# Mutating a nanobody against shikimate kinase

The target is shikimate kinase: MTVEAGTNVTLIGMPGSGKSTIGVVLAKRINRQFVDTDLVIQTSQQRTLQQIMDVDGFDRFCQIEEEAVLSLAVDYHVIATGGSVCYGPDGMAHLQKLGRIVFLKTSLATLEQRLSDMATRGIALKPGQSLEQLLHERNALYEKYAQITIECDGLNVERICERIEAALS

The starting nanobody is: EVKLVESGGGLVQPGGSLRLSCAASGFTFGIGRLGWYRQTPGKQRDLVADIALLDITHYGDSVKGRFTISRDNTKNTVYLQMNSLKPEDTAVYYCARIRGYYDDGNIYWGQGTQVTVSS

The predicted pose of the binder on its target:
């Protein structure tokens, strides 16, 4: 195997950073399987992430998300995660043991454009909290946990994957 | 509070079959990682089988091909189907909920159910 011990690659970053799209392409490029923890949560709960947040609240959603991460027992996967995964320290420690963690760093301007172009939102903001405030809060956590940070602005999916692959080698 | 209650143990002849059940509560069942361990007196609890996210299963070498783990999310129950039982399978079988890796995560245990394989 040419990838690090711990045979998985985990993608973390803000909603709108492209984790799932980049993850699928990366998995194909490095001959790995793909899992998206948001989709697993939705199918196991038979609800959208937004429905879970609206009915059960953000704290409960983060507990559910951490439980999903802690139950991962996969090899040779690219793992795409939700934007709030960084709030679960036991889950993040588990992901670190599963393999390398890659932070897909995306500017506020790019996130605002991507999220304004979409009708659906999966972002939990505190009352009065801006996307900029959330970004600053979460970037500190993403940088804390990641072994690799990719500056994604101005790059297409193929270019981002190339940078991830170079950093993995 | 995590609660795990095993049932289905008993005495069986070599070559026979048993099905263990574990009723679970106190956590999100359909996502949780669950398993079966077994213990003989004086020895450590050994992994028999677990079922993880996406229903990915893992088996101990001595039971692979003979035992099958499964779960029913509508009943919050995990099962261990044990076929072609051998005297060496005699043990107390424990249902477990596994958070993270065994050596640095929390494992929550049931009370155990005895399985005895003898003539």
């Amino acid at each position: 195997m040419t990838v690090e011990a711990g045979t998985n690659v985990t993608l973390i970053g803000m909603p709108g950073s492209g984790k799932s799209t980049i993850g699928v392409v990366l998995a194909k490029r490095i001959n790995r399987q793909f899992v998206d923890t948001d989709l697993v949560i939705q199918t196991s709960q038979q609800r959208t992430l937004q429905q879970i947040m609206d009915v059960d609240g953000f704290d409960r959603f983060c507990q559910i998300e951490e439980e999903a991460v802690l139950s991962l027992a996969v090899d040779y996967h690219v793992i795409a995660t939700g934007g709030s995964v960084c709030y679960g320290p036991d889950g993040m420690a588990h992901l670190q043991k599963l393999g390398r963690i890659v932070f897909l760093k995306t500017s506020l301007a790019t996130l605002e454009q991507r999220l304004s172009d979409m009708a659906t939102r999966g972002i939990a903001l505190k009352p009065g909290q801006s996307l900029e405030q959330l970004l600053h809060e979460r970037n500190a956590l993403y940088e804390k946990y990641a072994q690799i940070t990719i500056e994604c602005d101005g790059l297409n999916v193929e270019r981002i994957c190339e940078r991830i692959e170079a950093a993995l080698s | 509070e995590v609660k795990l209650v095993e049932s289905g143990g008993g005495l069986v002849q070599p070559g026979g079959s048993l099905r263990l059940s574990c009723a679970a509560s106190g956590f999100t069942f359909g996502i949780g990682r669950l398993g079966w361990y077994r213990q003989t007196p004086g020895k450590q609890r050994d992994l028999v089988a677990d079922i993880a996210l996406l229903d990915i299963t893992h088996y101990g070498d001595s039971v692979k091909g003979r035992f099958t783990i499964s779960r029913d999310n509508t009943k919050n129950t995990v099962y261990l189907q044990m076929n072609s039982l051998k005297p060496e399978d005699t043990a107390v079988y424990y249902c477990a909920r596994i958070r993270g890796y065994y050596d640095d995560g929390n494992i929550y245990w049931g009370q155990g159910t005895q399985v005895t394989v003898s003539s």

All structures and binding changes here are computed by a model, and none is measured.

## G32S/H58N

The G32S/H58N variant looks like a far better binder than the starting design, by prediction. In CDR1, G32 only grazes target S71, whereas serine hydrogen-bonds to target E67 and rests against it. The binder's G30 backbone also gains a hydrogen bond to target S44, while CDR2 position 58 loses contact with target A73. The new bonds may explain the gain, though neither mutation is tested alone. This candidate becomes the incumbent, the design on which further mutations are made.

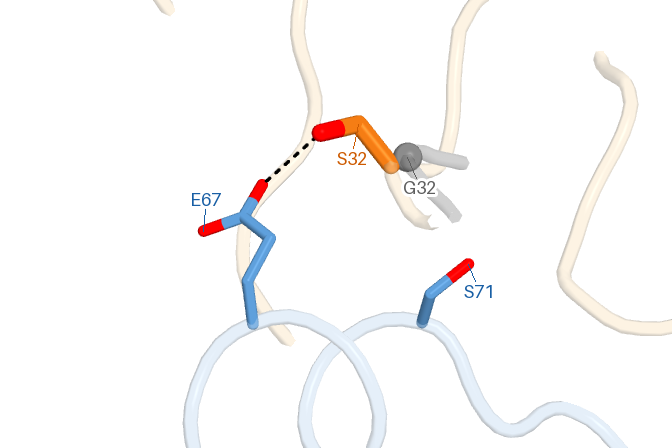
G32S, with the old side chain in gray, the new one in orange and target E67 and S71 in blue. Throughout, dashed lines are the polar contacts of just the one model drawn; the text goes by what most predictions agree on, which may be fewer bonds.

## I56T/Y102R

With I56T/Y102R, binding holds about steady, per the model. CDR2 position 56 skims target A73 and V74 as either residue, and CDR3 position 102 has no lasting contact before or after. Both seem peripheral, and the incumbent stays.

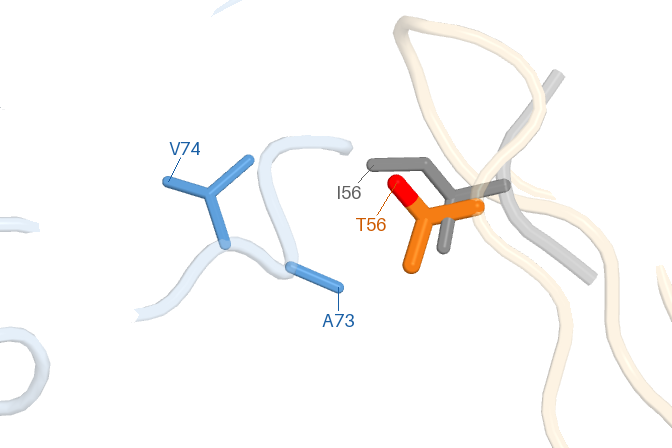
I56T beside target A73 and V74.

## G30S/I31L/N58H

The predicted binding verdict for G30S/I31L/N58H is an improvement. In CDR1, S30 adds a hydroxyl and hydrogen-bonds to target S44 and Q45. I31 lies against target I64, E67 and A68, while leucine, which branches farther from the backbone, reaches target I41, S44, Q45 and A68. Both make a backbone hydrogen bond to target S71. The restored H58 finds no stable partner, so the CDR1 pair is the likelier source of the gain. All three mutations carry forward.

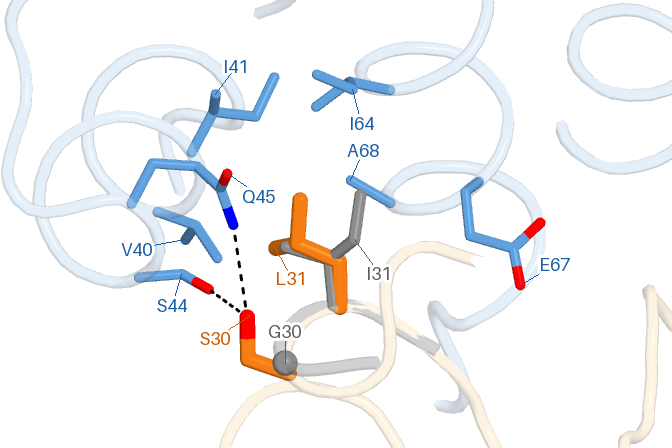
I31L and G30S among target I41, S44, Q45, I64, E67 and A68.

## L53I/D104G

The L53I/D104G variant is predicted to engage the target far less strongly than the incumbent. L53 in CDR2 nestles among target V40, A68, S71 and L72 and shares a backbone hydrogen bond with that serine. D104 in CDR3 forms a salt bridge with target K97. The model cannot place the variant reliably, so a poorer fit of isoleucine and the lost charge are only possible causes.

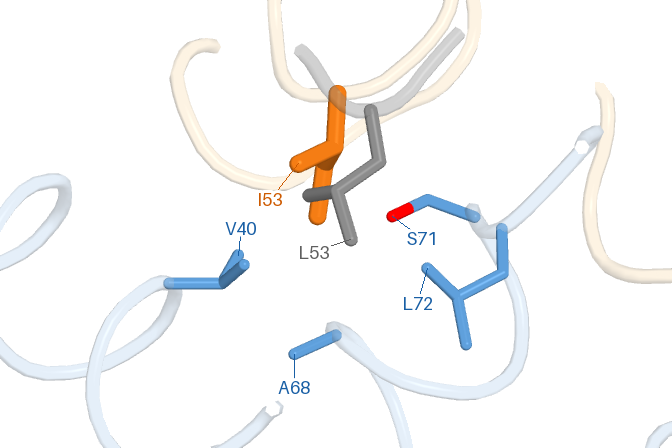
L53I with target V40, A68, S71 and L72.

## S32F/L53I/R97K

Evaluated computationally, S32F/L53I/R97K hurts binding badly. No dependable bound structure emerges. Phenylalanine may be too large where S32 meets target E67, and lysine may not reproduce the salt bridge from R97 in CDR3 to the same glutamate. L53I again accompanies a large loss, but is not isolated.

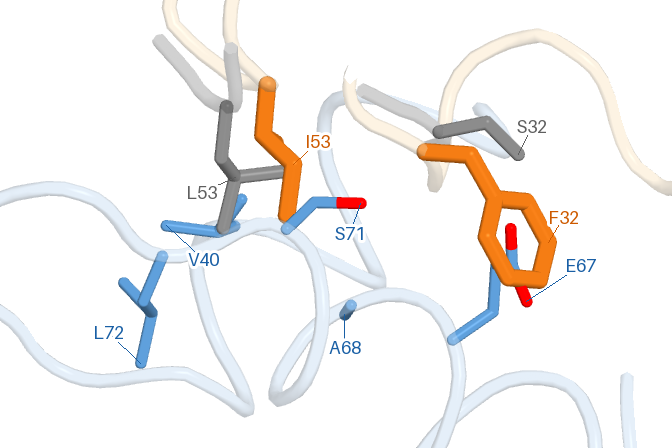
L53I and S32F laid onto the incumbent's pose, near target V40, E67, A68, S71 and L72.

## S30V/L31I

Introducing S30V/L31I is expected to lower binding. Valine touches target S44 but has no hydroxyl to keep the hydrogen bonds of S30. I31 returns to target I64, E67 and A68, and binder S32 loses its packing against target E67. This supports keeping S30 and L31 as a pair.

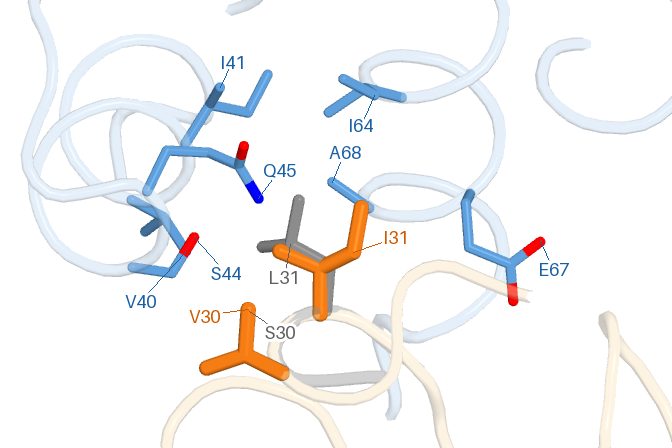
L31I and S30V among target I41, S44, Q45, I64, E67 and A68.

## R99S/D103G

In the model, R99S/D103G looks like a far worse binder than the incumbent. R99 in CDR3 forms salt bridges with target E66, E67 and D90 and leans on target L70, while D103 has no steady partner. The variant's placement is uncertain, but removing a long, positive side chain from an acidic patch is the likelier cause.

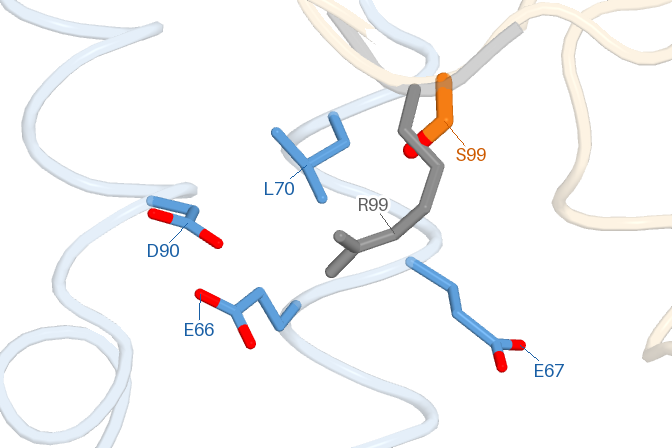
R99S with target E66, E67, L70 and D90.

## S32I/R33K

With S32I/R33K, binding drops sharply, per the model. Isoleucine puts a branched hydrocarbon where S32 bonds to target E67. R33, its CDR1 neighbor, presses against target S71 and makes a backbone hydrogen bond to it; lysine keeps the charge but changes the shape. Without a trustworthy complex, crowding remains a guess.

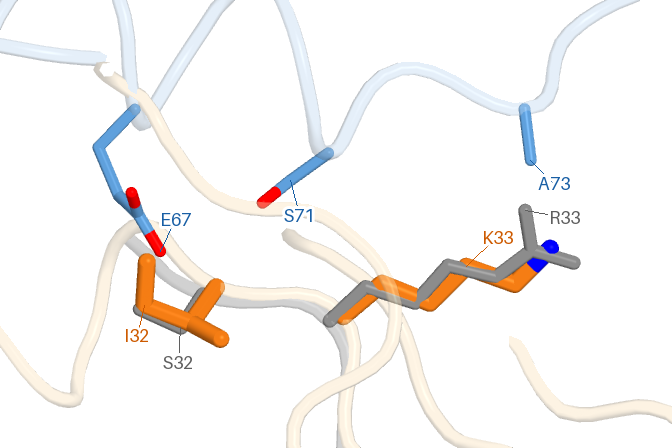
R33K and S32I laid onto the incumbent's pose, near target E67, S71 and A73.

## R33N/R97K/Y101Q

The computed verdict on R33N/R97K/Y101Q is much worse binding. Y101 in CDR3 lies against target H94, K97 and L98, and glutamine lacks its broad aromatic surface. The other mutations alter the binder's partners for target S71 and E67. No convincing pose results, and any of the three could be responsible.

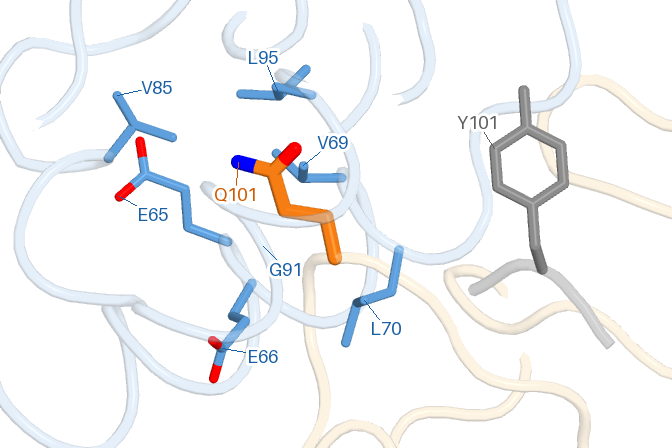
Y101Q laid onto the incumbent's pose, with target E65, E66, V69, L70, V85, G91 and L95.

## S30A/S32T/R97Y

The S30A/S32T/R97Y variant engages the target far less strongly in the prediction. A30 gives up the hydrogen bonds to target S44 and Q45. T32 trades target E67 for a backbone hydrogen bond to target S71, and uncharged Y97 merely brushes that glutamate. Binder L53 gains a backbone bond to target S71, but L31 loses its own, and binder G100 loses its bond to target L70. The damage appears spread across the polar network.

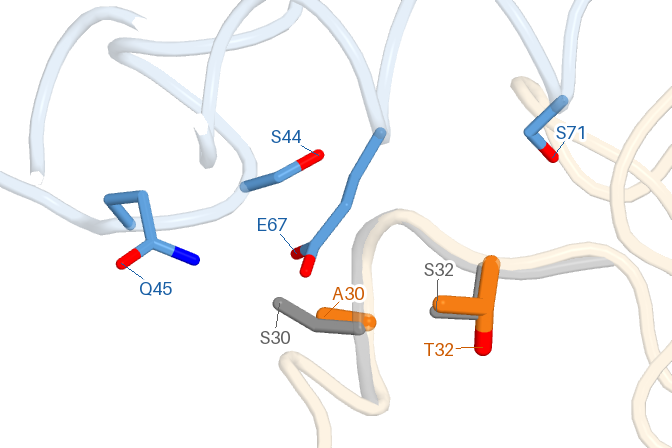
S32T and S30A with target S44, Q45, E67 and S71.

## L31E/A52V

On evaluation, L31E/A52V greatly hurts predicted binding. Glutamate brings a charge to the partly nonpolar site by target I41 and A68, close to acidic target E67. Valine enlarges CDR2 position 52, which only skims target S71 and A73. Either could disturb the fit, and the model offers no reliable structure to tell them apart.

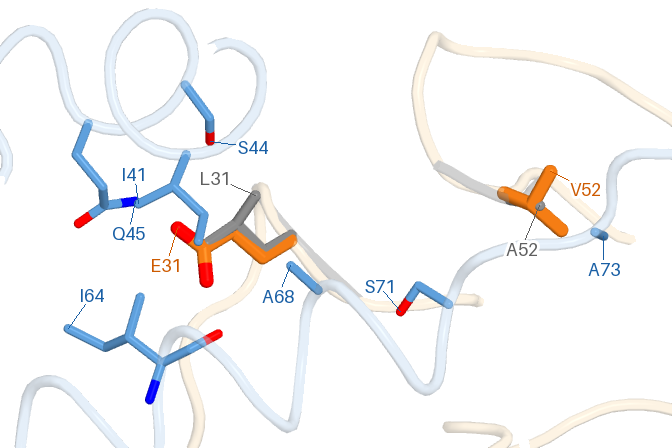
L31E and A52V laid onto the incumbent's pose, near target I41, S44, Q45, A68, S71 and A73.

## R33K/R99N/G100P

Introducing R33K/R99N/G100P is predicted to lower binding steeply. Asparagine cannot replace the salt bridges of R99. G100 bonds backbone to backbone with target L70, and proline both restricts the loop and removes the amide hydrogen. These are plausible causes, alongside R33K, but the bound arrangement is unresolved.

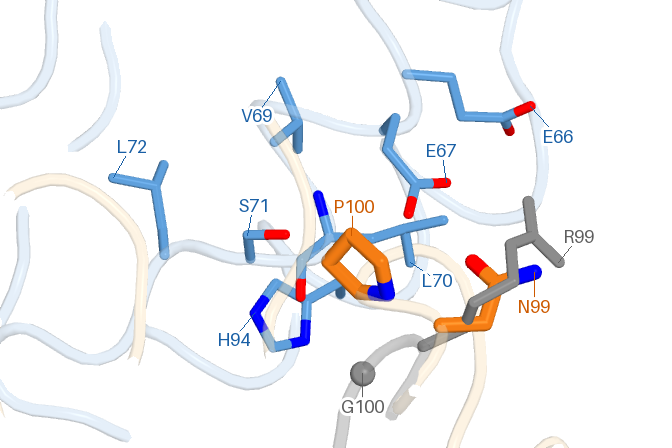
R99N and G100P laid onto the incumbent's pose, near target E66, E67, L70, S71 and H94.

## L31H/L53Y/R99Y

The L31H/L53Y/R99Y variant looks far worse than the incumbent in modelled binding. Two well-packed leucines become bulkier, more polar rings, and the target's acidic patch loses binder R99. The variant has no credible pose, so the share of each mutation is unknown.

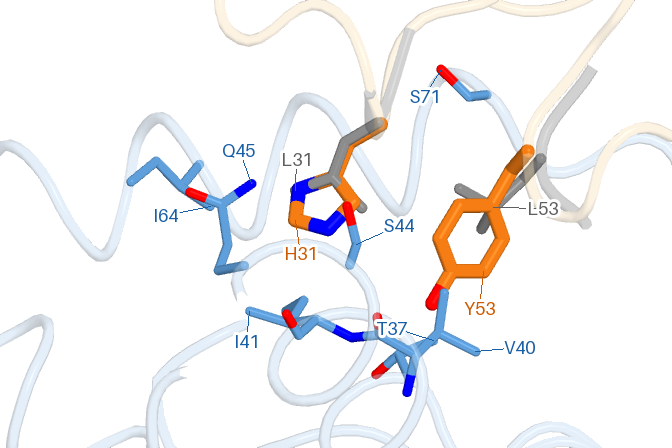
L53Y and L31H laid onto the incumbent's pose, near target V40, I41, S44, Q45 and S71.

## T28N/S30H

With T28N/S30H, binding falls, per the model. In CDR1, T28 hydrogen-bonds to target R60, whereas asparagine only grazes target Q45. H30 rests on target S44 and bonds to its backbone, but drops the bond to target Q45. Binder L31 and S32 also lose hold of target Q45 and E67, respectively. New contacts from binder R33 and H58 to target A73 apparently do not compensate, and the incumbent remains the G30S/I31L/N58H candidate.

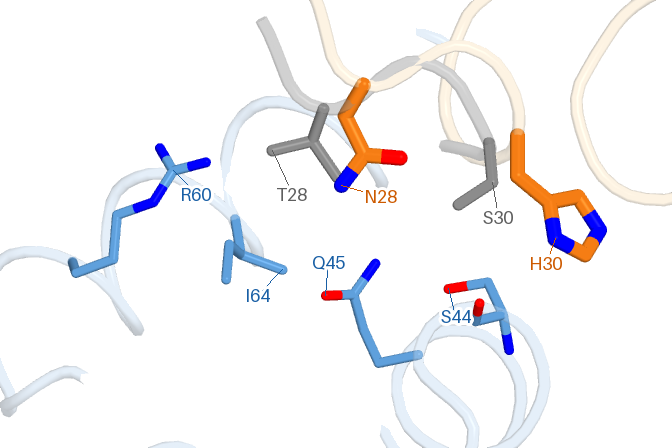
T28N and S30H with target S44, Q45, R60 and I64.

## S32G/D103P

The predicted verdict on S32G/D103P is improved binding. Glycine gives up the hydrogen bond to target E67, and P103 makes only glancing contact with target K97, so the contacts do not explain the gain. Proline might stiffen CDR3 in a useful shape, but its effect is not isolated. The serine at position 32 is evidently dispensable in this setting, and this candidate becomes the incumbent.

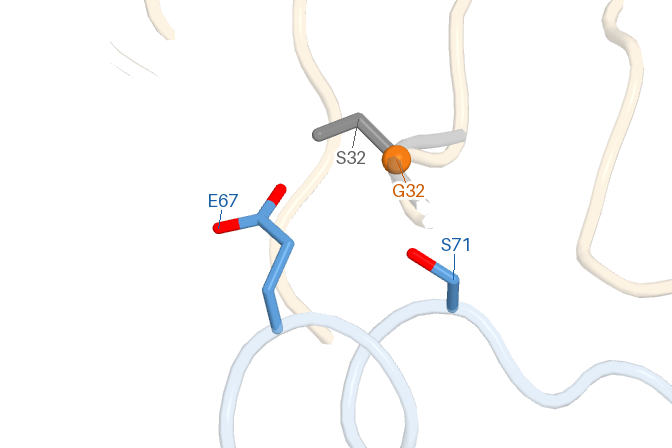
S32G beside target E67 and S71.

## G32L/L54H

The G32L/L54H variant is computed to engage the target far less strongly than the new incumbent. Leucine adds bulk beside target E67 and S71, while histidine replaces the nonpolar contact between L54 in CDR2 and target V40. Both changes could be costly, though the model settles on no clear pose.

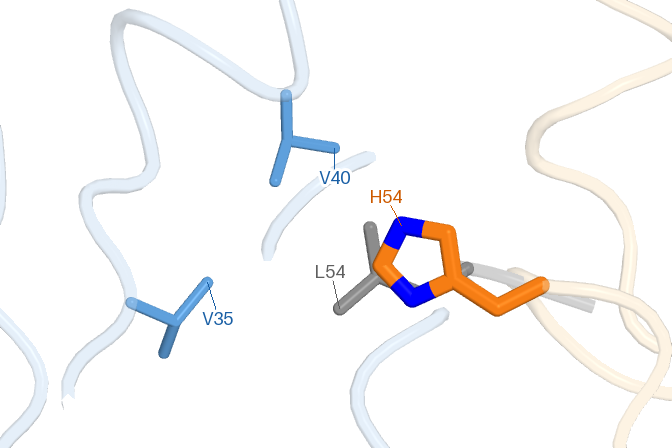
L54H with target V35 and V40.

## T28D/S30A/G32I

Evaluated by the model, T28D/S30A/G32I hurts binding severely. A30 loses the hydrogen bond to target S44. Binder positions 28 and 32 touch the target only lightly before and after, and binder R99 gains packing against target E67. The contacts hardly account for so large a drop; added negative charge or bulk near that glutamate may contribute.

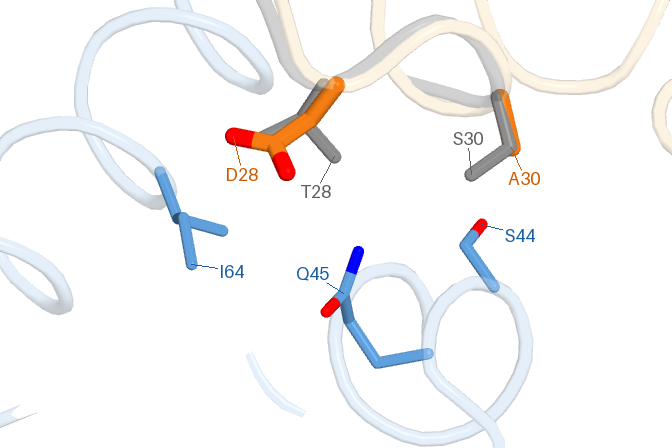
T28D and S30A with target S44, Q45 and I64.

## The final design and what the target favors

The best design overall is the S32G/D103P candidate: EVKLVESGGGLVQPGGSLRLSCAASGFTFSLGRLGWYRQTPGKQRDLVADIALLDITHYGDSVKGRFTISRDNTKNTVYLQMNSLKPEDTAVYYCARIRGYYPDGNIYWGQGTQVTVSS

It differs from the start by G30S/I31L/D103P and is predicted to bind far better, with moderate confidence in the modelled interface.

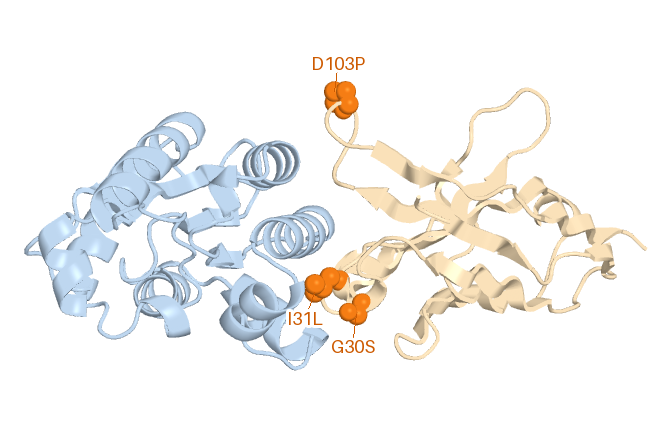
The final complex, with the target in pale blue, the binder in pale orange and side chains that differ from the start as orange spheres.

In CDR1, the predictions favor a small hydrogen-bonding residue, S30, facing target S44, and L31 against target I41 and A68. In CDR2, they favor nonpolar L53 and L54 over target V40. Binder L31, R33 and L53 all hold target S71 through backbone hydrogen bonds.

In CDR3, they favor complementary charges: binder R97 with target E67, binder R99 with target E66 and D90, and binder D104 with target K97. Binder G100 pairs with the backbone of target L70, and the binder's aromatic Y101 covers target H94, K97 and L98. Proline suits binder position 103, at least alongside G32, while positions 56 and 102 tolerate the changes tried.

In the binder, the predictions disfavor anything larger than serine at 32, charged or aromatic residues at 31, and replacing S30, L53 or the arginines at 33, 97 and 99. Every candidate combines mutations, so each of these single-position preferences is an inference.